Designing an antibody against a Cryptosporangium receiver domain protein

The target is a response regulator receiver domain-containing protein from Cryptosporangium.

Target sequence: MTDGGGATGRSRRVLIVEDQPDLAALFTLQLQALGWRVDQVGTEAEAIQIAATEPPDAIIIDTLIPAADGQPLIDRLRAELAGRPCRLIISTIYEPSDFAGVDVDAVLTLPHHRAALEYALLAS

Starting antibody Fv: VH: EVQLVQSGAEVKKPGESLKISCKGSGYTFTNYDIGWVRQMPGKGLEWMGIIFLGVSETRYSPSFQGQVTISADKSISTAYLQWSSLKASDTAMYYCARIKKGILVLEFWGQGTLVTVSS VL: DIVMTQSPDSLAVSLGERATINCKSSQSITYGYGKSSYLAWYQQKPGQPPKLLIYWGSTRASGVPDRFSGSGSGTDFTLTISSLQAEDVAVYYCQQAYDLNPTFGQGTKVEIK

Co-folded model of the target and the binder:
């Protein structure tokens, strides 16, 4: 069930990249409570495909770890979005500073608290 | 190189309107958000509100909701704070600040605009 | 509102000595498995706008000297100036960034003894 009524009167779409179904379900409920339409994919490859074919207004990525260089995925997603406005957000069990070298719009620590999630979706 | 330059000091009477400005330079203006802070003479810092430039939304401190209007003109890289009817208690220094990426923290500050409202 | 309370209100410290400023929040502003602390510290020198010193509880902002450090978690936070310099005379403010309504502590004035 999609809850309409974003800030401008149209629902915004968020794509969750999360391979754990229980977490994806939790994130979906949290985002729906903030008025977002939510889609979910389990892999980075699927996220790239969606960015190319049905670009969302935000992508929350819960598949990156500090030991791996996340910048290539971010670069690929931005390329597929082709200049369309879309916030790229990392969701992580690590500290936000562990991703300081990755060019994303926000880094959120798990479990999400509501205000931090809302800020990440609004902030430039 | 990042700069926030605010409009000059104002001396006003109660009941008058006022719009002060904050011009950002040295960066892409719409890539960052702008917050406003009040400092009454001899007092501490008070959060007033924020404009989220990417989505063109505002959020106000409960203490300032309905008391001021925050806006922006993206074409000239300028944020505004305005009153429709000033009160003597609005006498204060007003700062704009650019918000840091990822956390609601005020990274770069304007020089301040002193507003004096007196009978 | 999350109330931020600083102590002391003012502090006099000899040059080269340690200055310690405390900040207490009315609820926890540390959250998640990463234990992220939604806390910033600002310095305001006389006649100047505030300047960001510390964010995320302990991360120094660019250009901030190593003598400034932030620590603490939950509801209790500390700004430490390890060796006070003359240019550190200022009022220091903590600020929570936990929600969309940031709030500041009342400020702590630091002077040279």
């Amino acid at each position: 069930m999609t809850d309409g009524g974003g800030a401008t009167g149209r629902s915004r779409r968020v794509l969750i990249v999360e391979d754990q179904p229980d977490l994806a379900a939790l994130f979906t409920l949290q985002l729906q409570a903030l008025g977002w339409r939510v889609d979910q994919v389990g892999t980075e490859a699927e996220a790239i495909q969606i960015a190319a074919t049905e670009p969302p207004d935000a992508i929350i990525i819960d598949t990156l770890i500090p030991a791996a260089d996340g910048q290539p995925l971010i670069d690929r997603l931005r390329a597929e979005l082709a200049g369309r406005p879309c916030r790229l957000i990392i969701s992580t069990i690590y500290e936000p500073s562990d991703f300081a070298g990755v060019d994303v719009d926000a880094v959120l620590t798990l479990p999400h608290h509501r205000a931090a999630l809302e800020y990440a979706l609004l902030a430039s | 190189e990042v700069q926030l330059v605010q409009s000059g000091a104002e001396v006003k009477k109660p009941g008058e309107s006022l719009k002060i400005s904050c011009k950002g330079s040295g960066y892409t203006f719409t890539n960052y958000d702008i917050g406003w802070v009040r400092q009454m003479p001899g007092k501490g810092l008070e959060w007033m509100g924020i404009i989220f430039l990417g989505v063109s939304e505002t959020r106000y401190s409960p203490s300032f909701q309905g008391q001021v209007t925050i806006s922006a003109d993206k074409s000239i890289s300028t944020a505004y704070l305005q009153w429709s009817s000033l009160k003597a208690s609005d006498t204060a220094m007003y700062y704009c600040a650019r918000i840091k990426k990822g956390i609601l923290v005020l990274e770069f500050w304007g020089q301040g605009t002193l507003v004096t409202v007196s009978s | 509102d999350i109330v931020m309370t600083q102590s002391p209100d003012s502090l006099a410290v000899s040059l080269g000595e340690r200055a310690t400023i405390n900040c207490k929040s009315s609820q926890s502003i540390t959250y998640g498995y990463g234990k992220s602390s939604y806390l910033a510290w600002y310095q305001q020198k006389p006649g100047q706008p505030p300047k960001l010193l510390i964010y995320w509880g302990s991360t120094r902002a660019s250009g901030v000297p190593d003598r400034f450090s932030g620590s603490g978690s939950g509801t209790d936070f500390t700004l430490t100036i390890s060796s006070l310099q003359a240019e550190d005379v200022a009022v220091y403010y903590c600020q929570q960034a936990y929600d969309l309504n940031p709030t500041f502590g009342q400020g702590t004035k630091v002077e040279i003894k």

All structures and binding outcomes here are computed predictions, not measurements.

What happens when light-chain CDR-L1 takes two swaps, Y to T at position L:33 and G to Y at position L:34? The result is a predicted gain, and this design becomes the incumbent, the one that later swaps build on. (Each chain is numbered sequentially; H: and L: mark the antibody's heavy and light chains, and target residues have no prefix.) L:T33 gives up the old ring's packing against I93, L110 and P111 but still hydrogen bonds to the L110 backbone. Where glycine offered only a backbone bond to I93, L:Y34 lies against Y94, E95, P96 and T109 and bonds to the E95 backbone. That broader coverage may help, though neither swap can be credited alone.

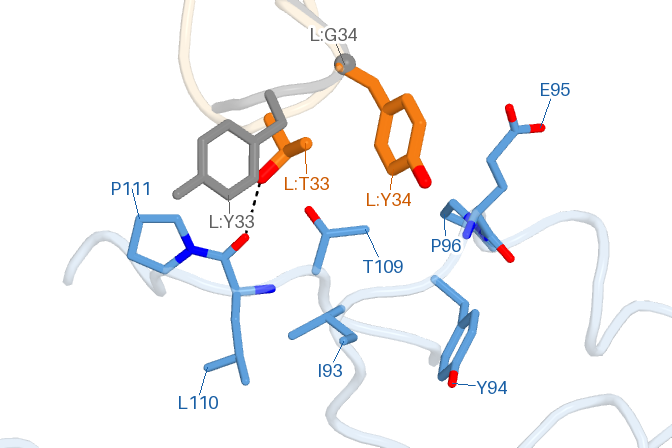
Y to T at L:33 and G to Y at L:34 near I93 to P96 and T109 to P111, with the old binder laid onto the new pose, old side chains gray, new ones orange and target residues blue. Each close-up shows one of several predicted models, with close polar atoms joined by dashes; the discussion ignores those that don't recur across predictions.

What does G to Q at position H:102, in CDR-H3, do? It is expected to enhance affinity and is carried forward. Glutamine, like the glycine before it, only grazes Y119, so the contacts do not explain the improvement.

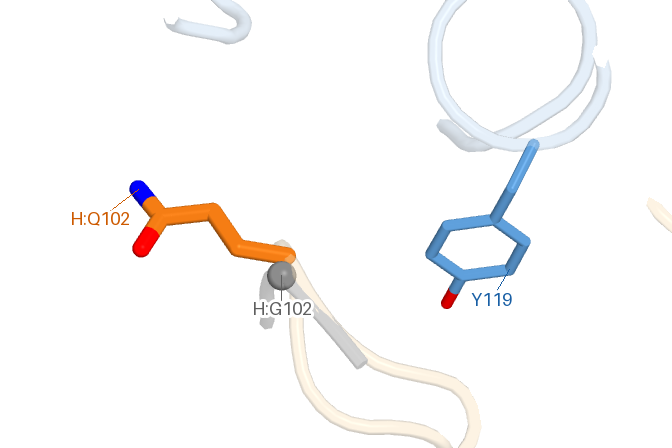
G to Q at H:102, beside target Y119.

How does E to G at position H:57, in CDR-H2, fare? It brings a large predicted loss. The glutamate rests against R12 and forms a salt bridge with it, whereas the glycine design cannot be placed reliably on the target. Losing the charge pair is a plausible cause, and glycine may also loosen the loop.

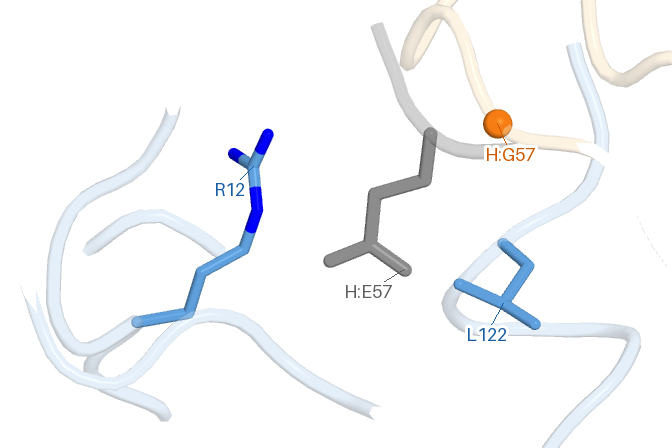
E to G at H:57, with target R12 and L122.

What follows from Y to F at position L:98, in CDR-L3? Affinity is expected to fall, so tyrosine stays. Phenylalanine still sits against H113, but the hydrogen bond from the L:98 backbone to that histidine disappears, as does the bond from L:Y34 to the I93 backbone. Neither bond uses the deleted hydroxyl, which suggests an indirect effect on how the light-chain loops settle.

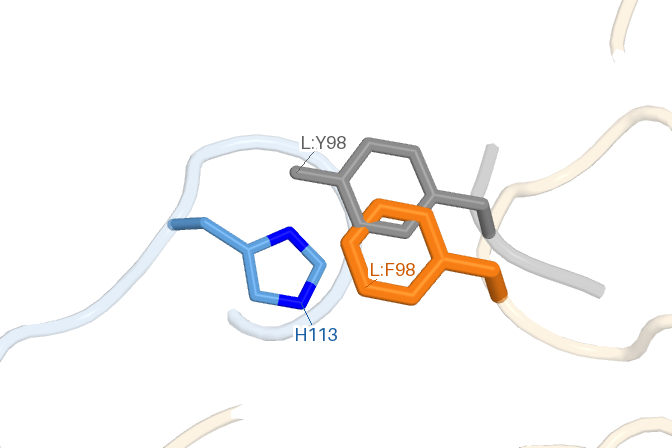
Y to F at L:98, beside target H113.

How about Q to V at position H:102? The predicted loss is large, and the incumbent keeps its glutamine. That residue only brushes Y119, yet with valine the model finds no dependable binding arrangement. Valine branches close to the backbone and may disfavor a loop shape that both glycine and glutamine allow.

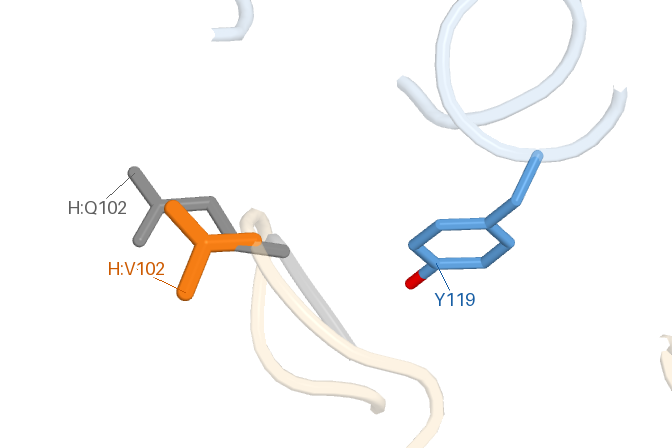
Q to V at H:102, near target Y119.

What comes of I to A at position H:103, also in CDR-H3? This swap is expected to reduce affinity sharply. Isoleucine hardly reaches Y119, while alanine bonds to it through its backbone, and the backbone bond from H:K100 to Y119 is lost. New packing appears elsewhere, with H:E57 on L122, H:K101 on S124 and L:Y31 on P111, but does not compensate. The isoleucine may support the shape of its own loop.

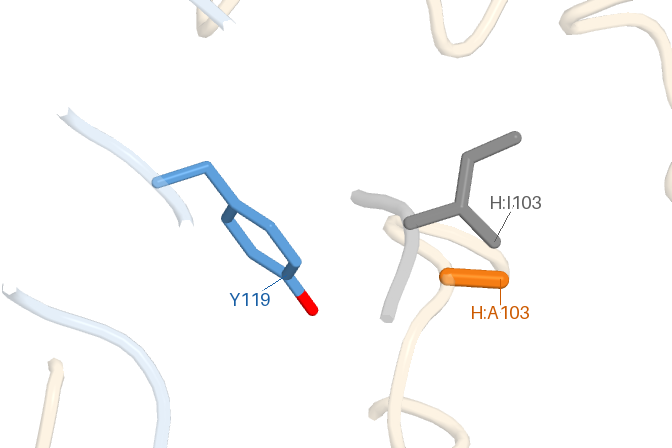
I to A at H:103, with target Y119.

What is the effect of Y to G at position L:98? A large loss is predicted. Tyrosine's packing and backbone bond with H113 give way to glancing contact with H113 and A115, and H:V55 comes away from L122. Since phenylalanine costs less here, the ring probably does useful work against the histidine, while glycine may also leave the loop too flexible.

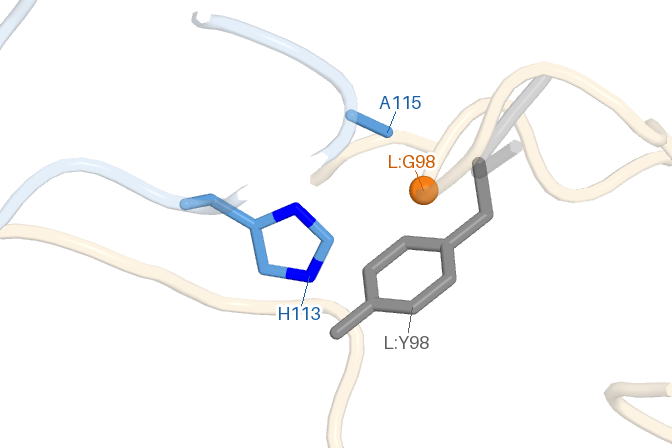
Y to G at L:98, with target H113 and A115.

Where does Y to I at position L:34 lead? It leads to a predicted loss. In the incumbent, tyrosine meets Y94, E95 and T109 and hydrogen bonds to the backbones of I93 and E95. Isoleucine touches E95, P96 and T109, but its side chain cannot form hydrogen bonds. L:T33 picks up bonds to the I93 and L110 backbones and L:Y31 meets P111, while L:Y98 loses its bond to H113. Hydrophobic bulk alone seems a poorer match for this target loop's exposed backbone.

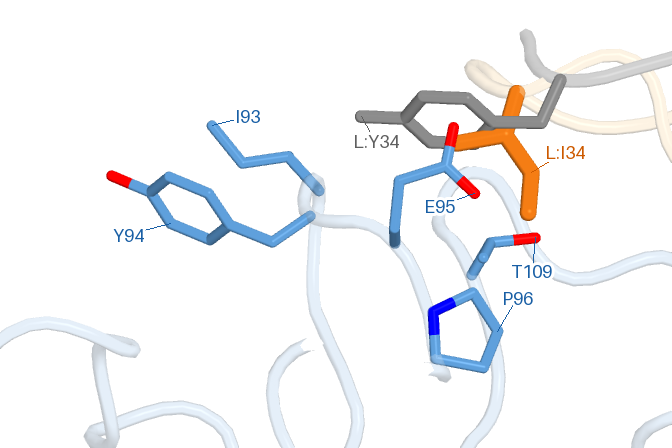
Y to I at L:34, among target I93, Y94, E95, P96 and T109.

Does D to A at position L:99, in CDR-L3, change anything? It is expected to reduce affinity greatly. Both residues make only marginal contact with A115, and the differences lie elsewhere. L:Y34 loses its bond to I93, L:Y38 its packing against H113 and L:Y98 its backbone bond to H113, although H:E57 gains contact with L122. The aspartate may help organize the light-chain loops.

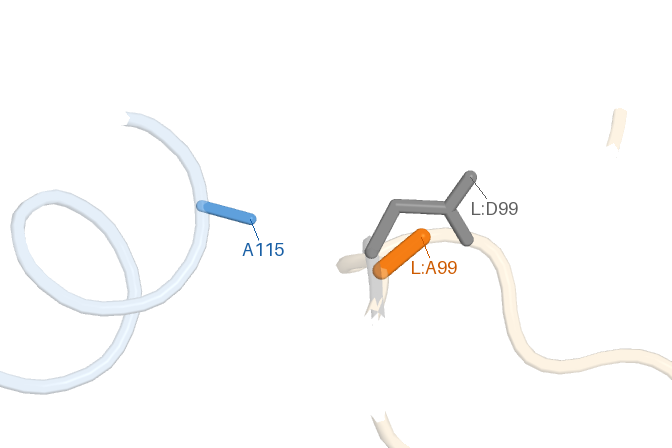
D to A at L:99, near target A115.

How does the design respond to V to W at position H:55, in CDR-H2? It shows a predicted gain and becomes the incumbent. Valine contacts R12 and L122 and bonds to R12 through its backbone. Tryptophan gives up that bond but keeps both packing partners, extends to target W36 and D57, and hydrogen bonds to the L121 backbone. The indole appears to suit this site by pairing a broad surface with an NH donor.

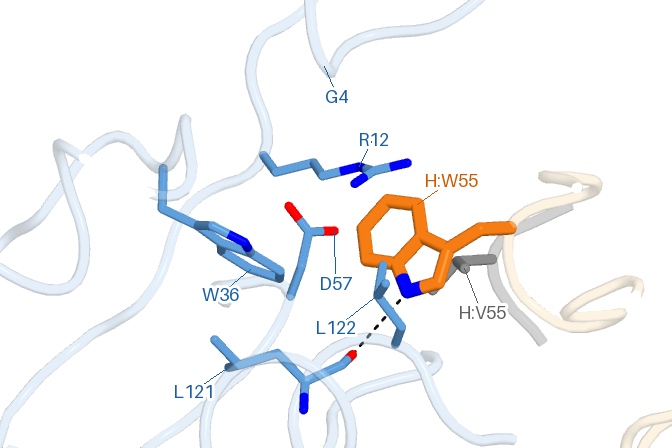
V to W at H:55, with target R12, W36, D57, L121 and L122.

What if W to V at position H:55 is combined with Y to N at position L:34? Together they give a large predicted loss, and neither is kept. H:V55 holds on to L122 alone, without tryptophan's wider packing or its bond to L121. L:N34 touches P96 and T109 but lacks tyrosine's contact with I93, Y94 and E95, including the bond to the I93 backbone. Separate patches thin out at once, and this comparison alone cannot divide the cost between them.

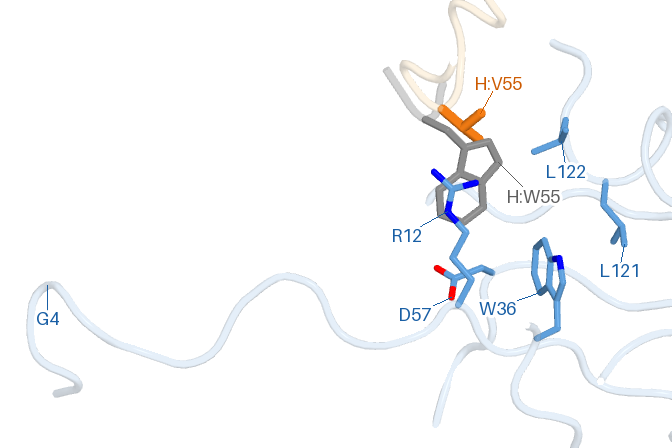
W to V at H:55, with target R12, W36, D57, L121 and L122.

And Y to N at position L:34 by itself? This is expected to reduce affinity, though less than the pair of swaps does. Asparagine again reaches only P96 and T109 and misses the I93 backbone. It can form hydrogen bonds but is probably too short to stand in for tyrosine. The milder loss with H:W55 present also supports the value of that tryptophan.

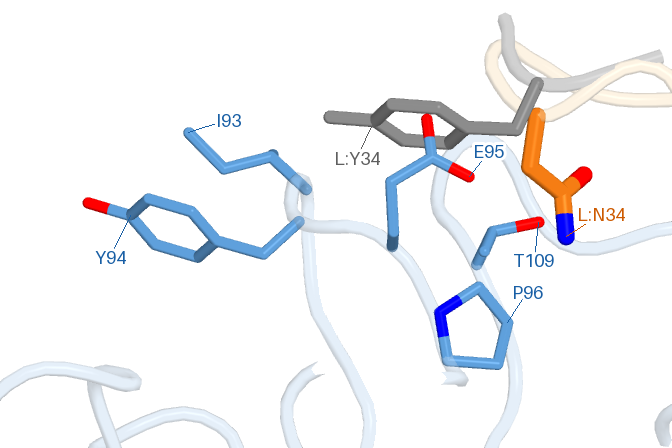
Y to N at L:34, among target I93, Y94, E95, P96 and T109.

What does Y to H at position H:32, in CDR-H1, bring? Predicted affinity is essentially unchanged, and the incumbent stands. Either ring merely skims S124, and the added contact between neighboring H:D33 and A123 brings no clear benefit.

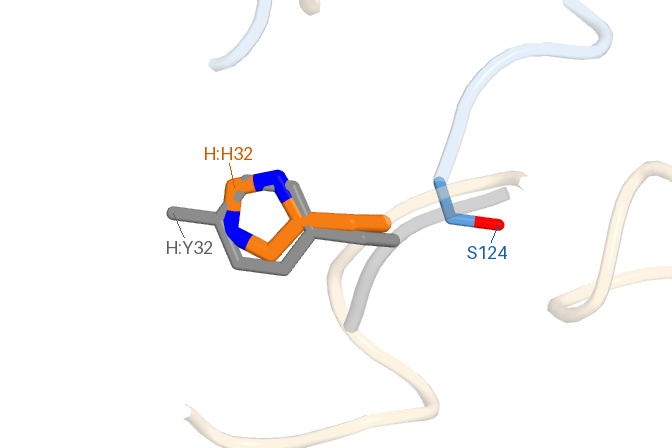
Y to H at H:32, near target S124.

How does L to F at position L:100, in CDR-L3, turn out? The outcome is a predicted loss. Leucine nestles against E118 and Y119 on a target helix, and phenylalanine keeps these partners while adding L122. The contacts alone do not account for the loss, though the rigid ring may fit the helix surface less comfortably.

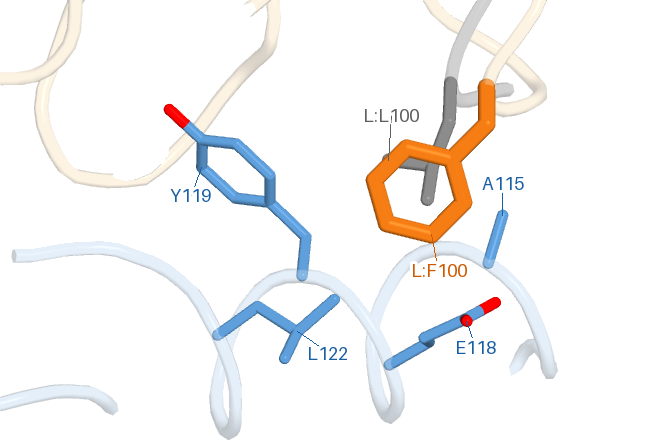
L to F at L:100, with target A115, E118, Y119 and L122.

What happens with D to H at position H:33, in CDR-H1? The swap is expected to reduce affinity substantially. Aspartate sits against S124, the last residue of the target chain, and hydrogen bonds to both its backbone and its side chain. With histidine, no trustworthy model of the complex emerges. The ring probably cannot reproduce the bonding geometry of a compact carboxylate.

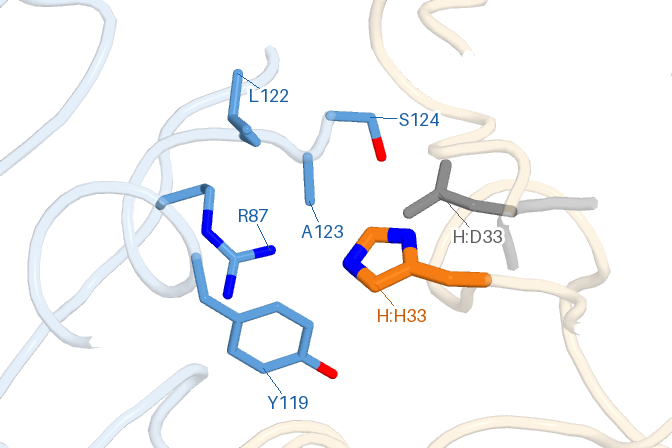
D to H at H:33, with target R87, Y119, L122, A123 and S124.

What about D to W at position H:33? This too is a large predicted loss, and the antibody's placement is again uncertain. Tryptophan removes the carboxylate that bonds to S124 and adds considerable bulk. Both replacements are larger than aspartate and lack its negative charge, so size, charge or both could be responsible.

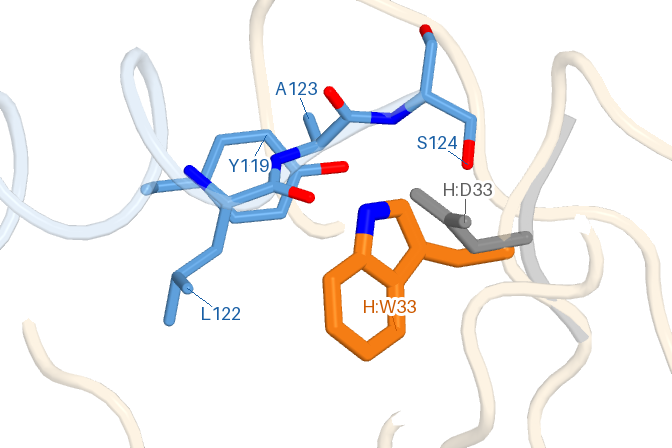
D to W at H:33, with the variant laid onto the earlier design's pose beside target Y119, L122, A123 and S124.

The best design overall carries Y to T at position L:33, G to Y at position L:34, G to Q at position H:102 and V to W at position H:55. It shows a large predicted gain over the start, and its interface is modeled with confidence.

Final sequence: VH: EVQLVQSGAEVKKPGESLKISCKGSGYTFTNYDIGWVRQMPGKGLEWMGIIFLGWSETRYSPSFQGQVTISADKSISTAYLQWSSLKASDTAMYYCARIKKQILVLEFWGQGTLVTVSS VL: DIVMTQSPDSLAVSLGERATINCKSSQSITYGTYKSSYLAWYQQKPGQPPKLLIYWGSTRASGVPDRFSGSGSGTDFTLTISSLQAEDVAVYYCQQAYDLNPTFGQGTKVEIK

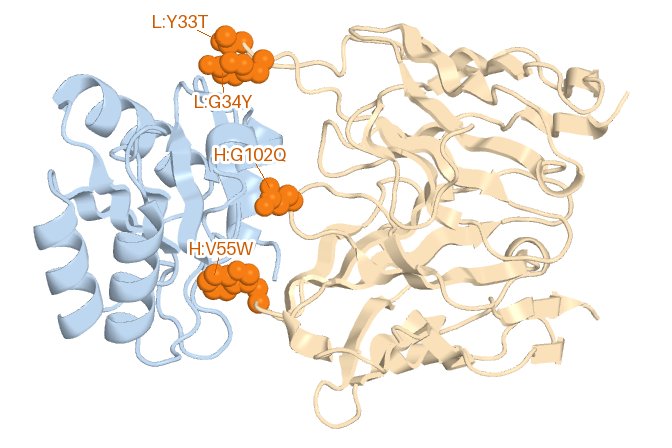
The whole final complex, with the target pale blue, the binder pale orange and side chains that differ from the start as orange spheres.

On the heavy chain, the predictions favor side chains that grip the end of the target chain and the surface around R12. That means a small acidic residue at H:33 to bond with S124, and tryptophan at H:55 to span R12, W36, D57 and L122. H:E57 and H:R59 supply opposite charges for R12 and E118. H:F52 and H:L104 add hydrophobic contact with Y119, although they, like H:R59, are untested by swaps. Glutamine is preferred at H:102, where it meets A106 in the final model.

On the light chain, the predictions favor tyrosine at L:34, alongside L:T33, with a ring to cover I93 to E95 and T109 and a hydroxyl to reach the target backbone. Tyrosine is also preferred at L:98, where it joins L:Y31 and L:Y38 around H113, and leucine at L:100 against E118 and Y119.

The predictions argue against bulky rings at H:33, phenylalanine at L:98 or L:100, glycine at H:57 or L:98, shorter side chains at L:34 and valine at H:102. They also favor keeping H:I103 and L:D99, since trimming a residue that scarcely meets the target can still disturb the contacts around it.